The starting design was a 123-residue nanobody (VHH) directed at a thioredoxin family protein from Bacteroidota. All structures and binding outcomes described here were predicted by computation, and none was measured in an assay.

Target sequence: MTPETLSELKNNEPAVMLYFHNDVCGVCKVLWPKVEALMRERFPLIKVVRVDANESRELAGQIQMMSIPGLLLYMDGHEYYRGNGMVSMSQMEEQIARPYHLMFDQA

Starting nanobody: QVQLVESGGGLAKPGGSLRLSCVATGTINRIIRMGWYRQAPGKDRELVAEIGALGPTNYADSVKGRFTISRDDAKNAVYLQMSDLKSEDTAVYYCNIVTYNTDPADRRKYSYWGQGTRVTVSS

Residues are numbered sequentially along each chain, without an antibody numbering scheme. All three binding loops reached the target. In CDR1, Arg30 and Ile32 lay against the helix carrying target Met103, and Arg33 formed a salt bridge with target Asp76. In CDR2, Leu54 sat between that helix and the target strands bearing Met75 and Tyr80, with Pro56 nearby. In CDR3, Tyr100, Thr102, Arg107 and Lys109 spread across the surface around target Pro14 and Leu45.

Each variant was built on the best design so far, called the parent, and compared with it.

## Variant 1: L54I and Y100R

Binder Leu54 had nestled among target Met75, Tyr80, Pro99, Leu102 and Met103, while Tyr100 rested on target Pro14 and Phe104. Introducing L54I and Y100R was predicted to lower affinity sharply. The complex could not be modelled reliably, so the new contacts were unknown. Altered branching at 54, or a charge against the nonpolar patch at 100, may have been responsible.

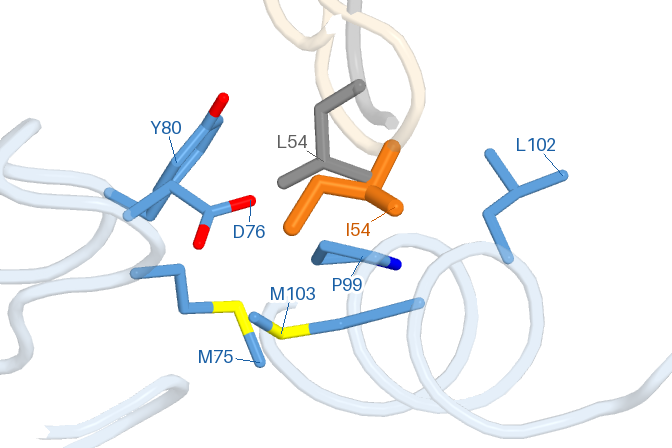
L54I near target Met75, Tyr80, Leu102 and Met103, with the old side chain gray, the new one orange and target residues blue. In every panel, a dashed line is a polar contact in that particular model; the text follows the consensus of the predictions, so the two can differ.

## Variant 2: R33Y and K109R

Binder Arg33 had paired with target Asp76, and Lys109 had hydrogen-bonded to the backbone of target Asn11 while lying against Glu13 and Pro14. The computed outcome of R33Y with K109R was a less stable complex. No dependable binding arrangement emerged, leaving the cause unresolved.

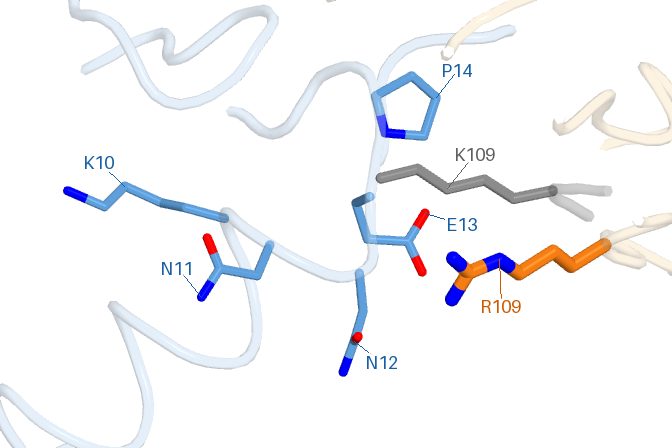
K109R beside target Asn11, Asn12, Glu13 and Pro14.

## Variant 3: R33K and P56W

R33K replaced the binder's salt-bridging arginine, and P56W replaced a proline that touched only target His78. Predicted affinity went up by a large margin, and this variant became the parent. Lys33 made no lasting contact, but Trp56 covered target Asp76 and His78 and hydrogen-bonded to Tyr80. The broad indole ring probably supplied the gain, although neither substitution was tested alone. The salt bridge appeared dispensable.

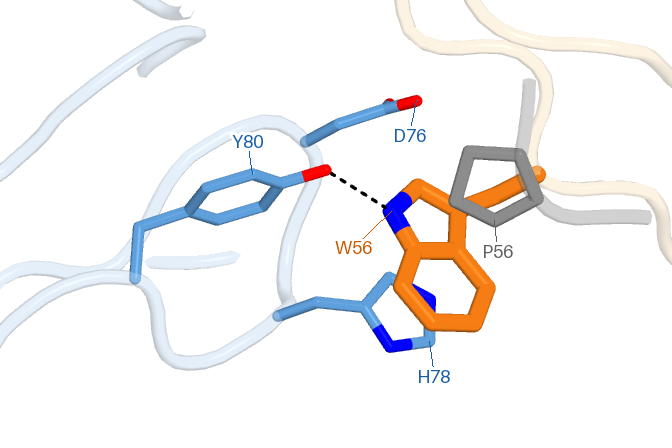
P56W with target Asp76, His78 and Tyr80.

## Variant 4: Y100N and K109R

Binder Tyr100 had covered target Pro14 and Phe104, and Lys109 had bonded to the backbone of target Asn11. With Y100N and K109R, predicted binding moved steeply downward. Asn100 hardly reached its neighbours, and Thr102 left target Leu45. Arg109 added contacts with target Asn12, and the CDR2 backbone bonded to target Asp76, but these apparently could not make up for losing an aromatic ring over a nonpolar patch.

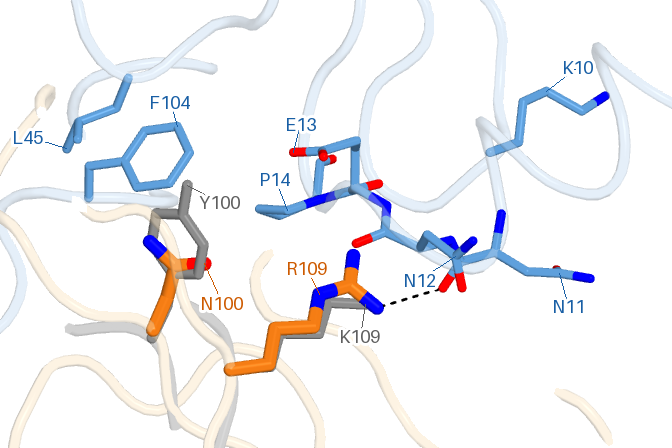
K109R and Y100N near target Asn11, Asn12, Pro14 and Phe104.

## Variant 5: R30E and R107H

Binder Arg30 had bonded to the backbone of target Leu102, Met103 and Asp105 and leaned on Phe104. Arg107 had bonded to the backbone of target Pro44 and lain against Leu45. Introducing R30E and R107H was predicted to reduce affinity greatly. No trustworthy pose was obtained. Glutamate cannot donate hydrogen bonds to backbone carbonyls, and histidine has less reach than arginine, so either could have contributed.

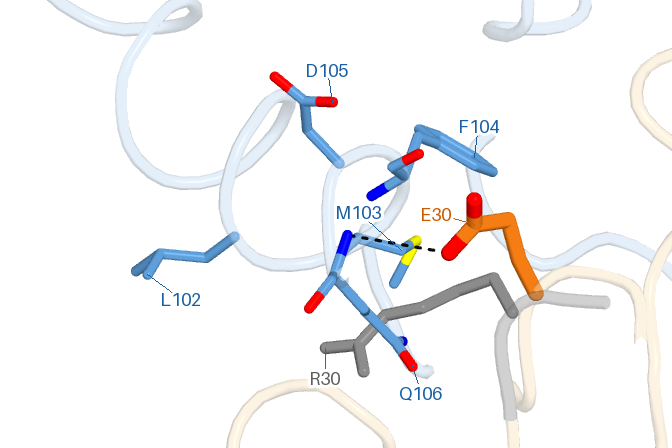
R30E beside target Leu102, Met103, Phe104 and Asp105.

## Variant 6: I28V and T102R

Binder Ile28 had only grazed target Gln106, and Thr102 had rested on target Leu45. In the model, I28V with T102R left the stability of the complex about unchanged, and the parent was kept. The Val28 backbone bonded to target Gln106, while Arg102 preserved the Leu45 contact. Both positions seemed to tolerate some change.

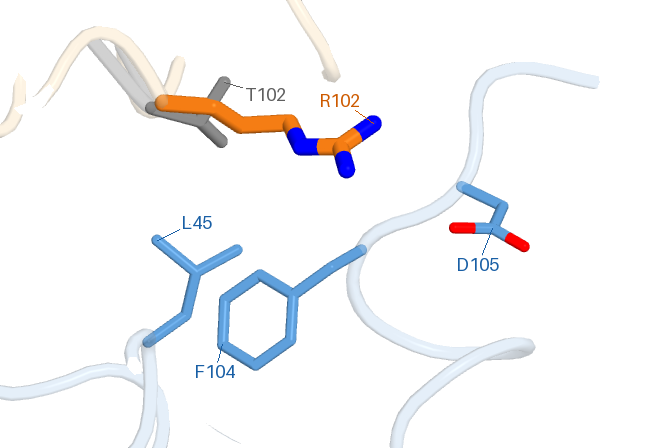
T102R near target Leu45, Phe104 and Asp105.

## Variant 7: I28T and R107I

Binder Ile28 had sat at the fringe by target Gln106, and Arg107 had engaged target Pro44 and Leu45. Predicted affinity for I28T with R107I was down. Ile107 still touched Leu45 but could not hydrogen-bond to the Pro44 backbone. That loss was the likelier cause, and it was not offset by new backbone bonds from Thr28 to target Gln106 and from CDR2 to target Asp76.

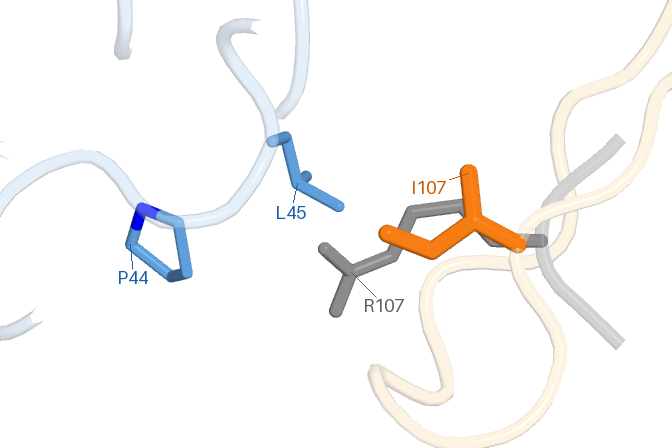
R107I with target Pro44 and Leu45.

## Variant 8: R30Y and W56G

Binder Arg30 had bonded to the end of the target helix near Phe104, and Trp56 had spanned target Asp76, His78 and Tyr80. R30Y with W56G sent predicted binding strongly downward. The model gave no reliable placement. Removing the whole side chain at 56 plausibly cost much of the packing, though the share due to Tyr30 was unknown.

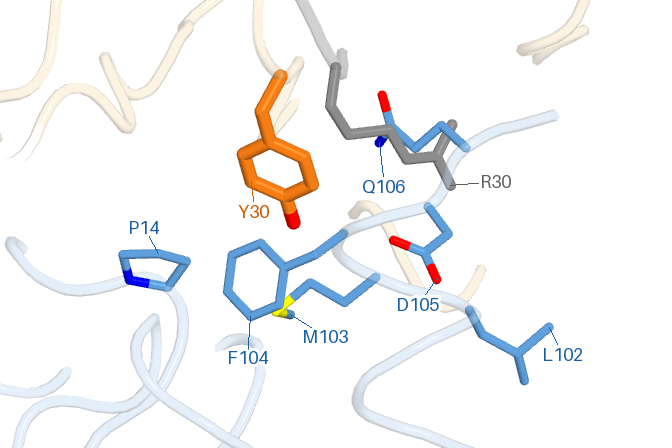
R30Y near target Leu102, Met103, Phe104 and Asp105.

## Variant 9: N29Q and K109L

Binder Asn29 had brushed target Gln106, and Lys109 had bonded to the backbone of target Asn11. Introducing N29Q and K109L kept predicted affinity about level, and neither was carried forward. Gln29 had no persistent contact, and Leu109 lay against target Asn12. CDR2 gained backbone bonds to target Asp76, while Arg30 lost its bond to target Asp105. A positive charge at 109 appeared unnecessary.

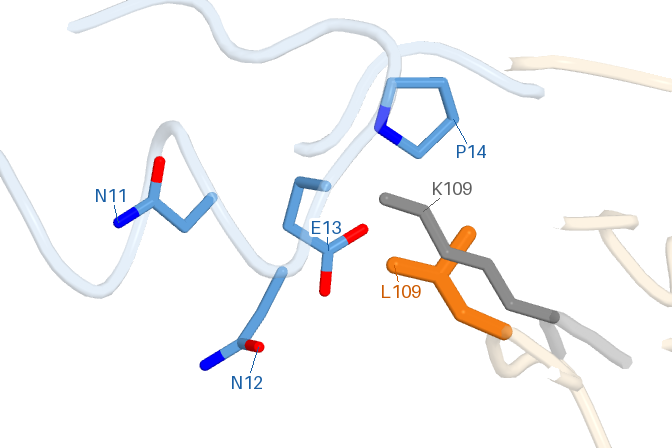
K109L beside target Asn11, Asn12, Glu13 and Pro14.

## Variant 10: I28L and R107Y

Binder Ile28 had made only glancing contact with target Gln106, whereas Arg107 had held target Pro44 and Leu45. The modelled outcome of I28L with R107Y was a destabilized complex. Leu28 remained marginal, and Tyr107 kept the Leu45 contact without the Pro44 hydrogen bond. As in variant 7, this suggested that packing alone was insufficient at 107.

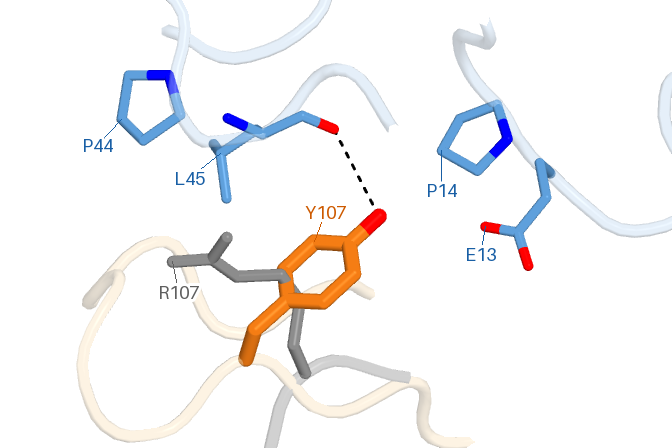
R107Y near target Pro44 and Leu45.

## Variant 11: R30H and L54V

Binder Arg30 had bonded along the target backbone near Phe104, and Leu54 had filled the hydrophobic site around target Met103. Predicted affinity for R30H with L54V fell a long way. His30 touched target Phe104 and bonded to its backbone. Val54 lost target Met75 and Leu102, and Trp56 lost its bond to target Tyr80. Valine was probably too short for the site, though His30 may have contributed.

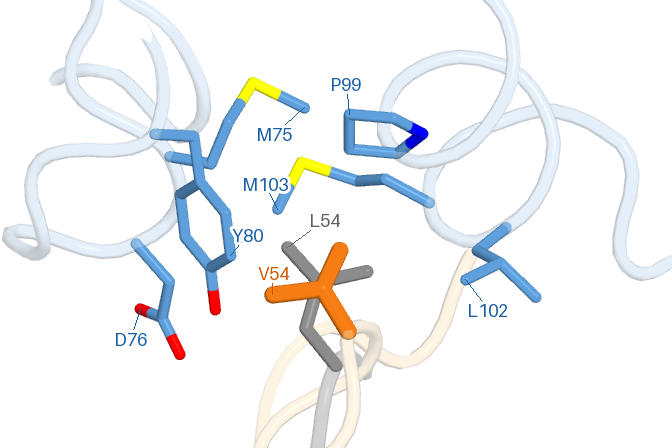
L54V among target Met75, Tyr80, Pro99, Leu102 and Met103.

## Variant 12: I28L and W56F

Binder Ile28 had scarcely met target Gln106, while Trp56 had lain on target Asp76 and His78 and bonded to Tyr80. For I28L with W56F, the predicted direction of binding was downward. Leu28 made no consistent contact. Phe56 touched the same target residues as tryptophan, but its smaller ring offered no hydrogen bond, which may explain the decline.

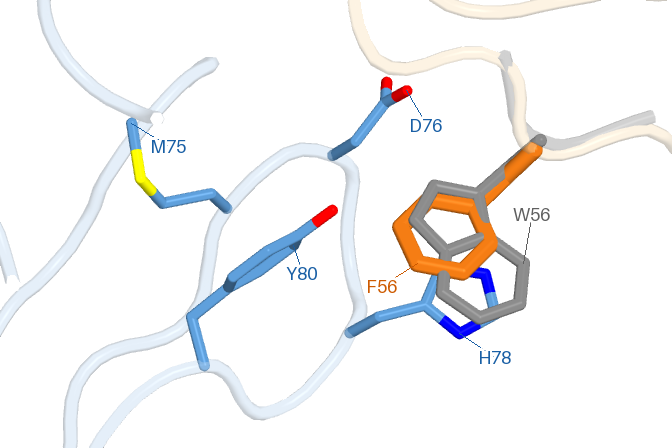
W56F with target Asp76, His78 and Tyr80.

## Variant 13: R30V and I32W

Binder Arg30 had bonded to the target backbone around Phe104, and Ile32, in this parent, had touched target Pro14. Introducing R30V and I32W was predicted to raise affinity, and the variant became the parent.

Val30 kept only the Phe104 contact. Trp32 spread over target Asn12, Glu13 and Pro14 and hydrogen-bonded to Asp76. The binder's Ile31 and Ala53 backbones bonded to target Gln106 and Asp76, respectively, and Lys33 replaced Lys109 in bonding to target Asn11. Trp32 likely outweighed the lost arginine bonds, although the substitutions were not separated.

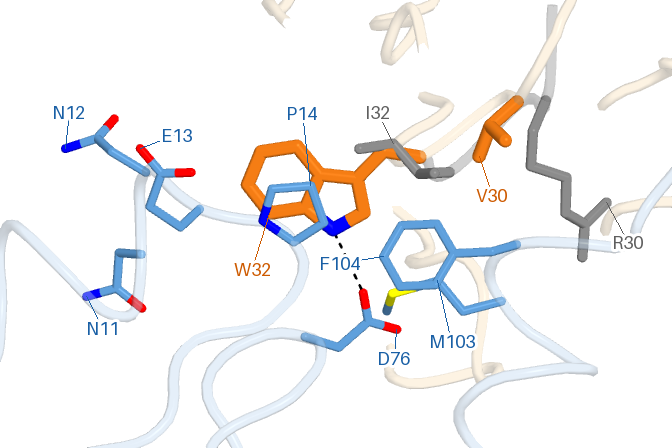
R30V and I32W near target Asn12, Glu13, Pro14, Asp76 and Phe104.

## Variant 14: V30T and L54I

Binder Val30 had rested on target Phe104, and Leu54 on target Met75, Asp76, Tyr80, Leu102 and Met103. V30T with L54I heavily destabilized the modelled complex. Thr30 touched target Gln106 in place of Phe104, and Ile54 lost Met75. Both substitutions were conservative in size, so the result suggested sensitivity to polarity at 30, branching at 54, or both.

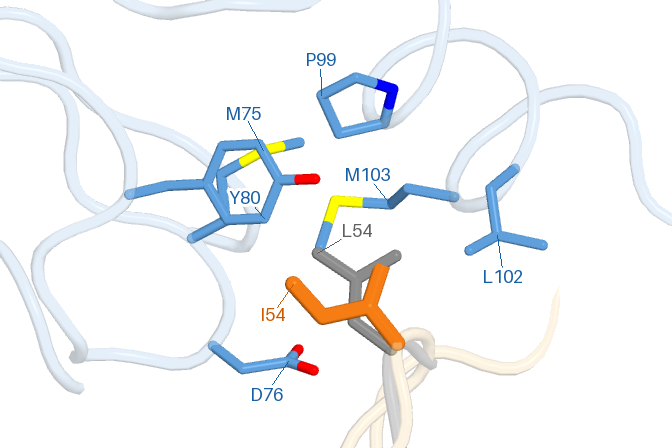
L54I among target Met75, Asp76, Tyr80, Leu102 and Met103.

## Variant 15: L54F and W56L

Binder Leu54 had occupied the site beside target Met75, and Trp56 had covered target Asp76, His78 and Tyr80. Predicted affinity for L54F with W56L was far down. Phe54 kept leucine's contacts and added target Pro99, but Leu56 retained only His78. The reduced coverage at 56 was the more visible cause, although crowding by Phe54 could not be excluded.

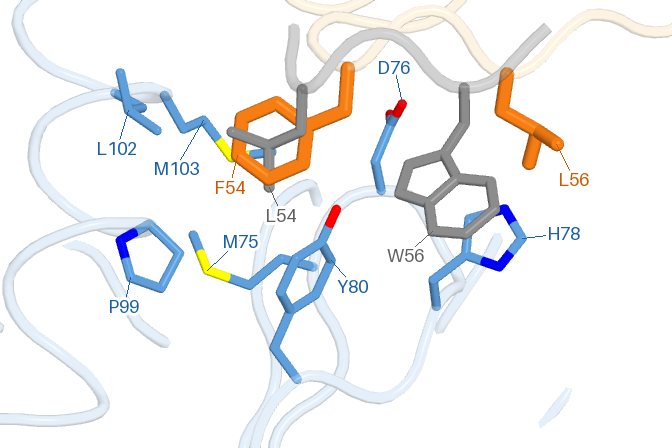
L54F and W56L near target Met75, His78, Tyr80, Pro99 and Met103.

## Variant 16: W56Y and Y100L

Binder Trp56 had engaged target Asp76, His78 and Tyr80, and Tyr100 had lain on target Pro14 and Phe104. W56Y with Y100L turned predicted binding downward. Both new residues kept those partners, and Tyr56 even bonded to Tyr80. Binder Pro104 moved onto target Pro44 and Leu45 as Arg107 left Leu45. The contacts did not clearly explain the loss, though the smaller side chains may have buried less surface.

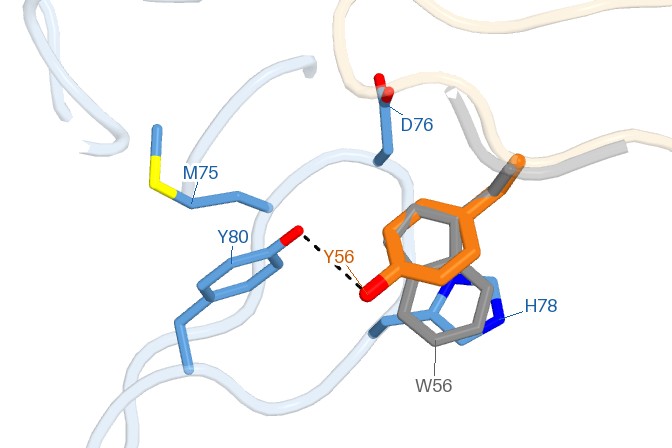
W56Y with target Asp76, His78 and Tyr80.

## Variant 17: G52F and K109L

Binder Gly52 had barely reached target Asp76, and Lys109 had lain against target Asn12 and bonded to its backbone. Introducing G52F and K109L increased predicted affinity, and both were carried forward. Phe52 settled against Asp76, and Leu109 against target Asn12 and Pro14. Trp32 extended to target Asn11, while Lys33 lost its bond there. Because K109L had been part of a neutral pair in variant 9, Phe52 filling empty space was the likelier source of the gain, though the parents differed.

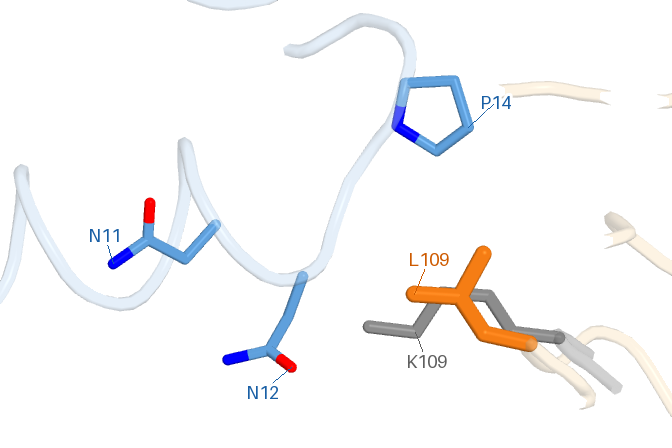
K109L beside target Asn11, Asn12 and Pro14.

## Variant 18: A53I and G55P

Binder Ala53 had touched target Met103 and bonded through its backbone to Asp76, which Gly55 only skimmed. The computed outcome of A53I with G55P was a much less stable complex. Ile53 kept those contacts and reached target Gln106, while Pro55 had no steady partner. In CDR1, Val30 lost target Phe104 and Ile31 lost its bond to Gln106. Extra bulk at 53 may have displaced CDR1, or proline may have strained CDR2.

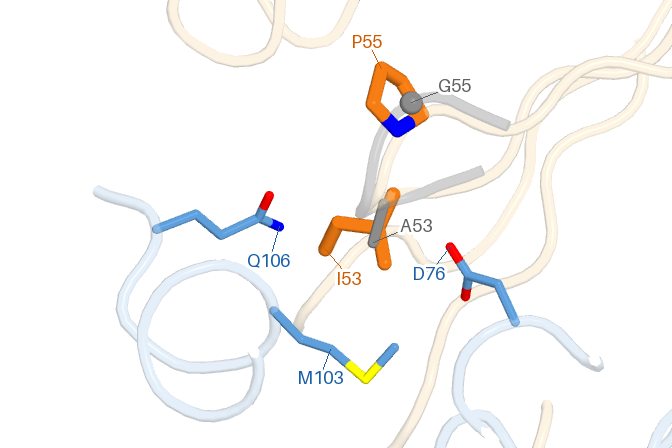
A53I and G55P near target Asp76, Met103 and Gln106.

## The resulting design

Variant 17 was the best overall, carrying R30V, I32W, R33K, G52F, P56W and K109L. It was predicted to bind far better than the starting design, and its interface was modelled with confidence.

Final nanobody: QVQLVESGGGLAKPGGSLRLSCVATGTINVIWKMGWYRQAPGKDRELVAEIFALGWTNYADSVKGRFTISRDDAKNAVYLQMSDLKSEDTAVYYCNIVTYNTDPADRRLYSYWGQGTRVTVSS

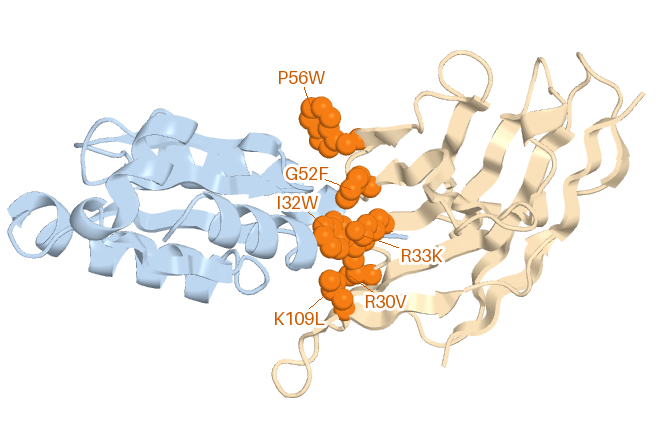
The whole final complex, with the target pale blue, the binder pale orange and side chains that differ from the start shown as orange spheres.

## What the predictions favored

The predictions favored large aromatic side chains around target Asp76: binder Trp32 reaching toward target Asn11 through Pro14, Phe52 against Asp76 itself, and Trp56 over target His78 and Tyr80. Hydrogen bonds from Trp32 and the CDR2 backbone satisfied Asp76 without the original salt bridge.

The target's nonpolar surfaces were best served by binder Leu54 between Met75 and Met103, Val30 on Phe104, and Tyr100 across Pro14 and Phe104. At binder position 107, arginine combined packing on target Leu45 with a bond to the Pro44 backbone. Leucine suited 109, while 28, 29 and 102 appeared more permissive.

The predictions argued against smaller residues at 56, any tested replacement of Leu54, Tyr100 or Arg107, threonine in place of Val30, and bulk at 53 combined with proline at 55. All substitutions were made in pairs, so these preferences for individual positions remained inferences.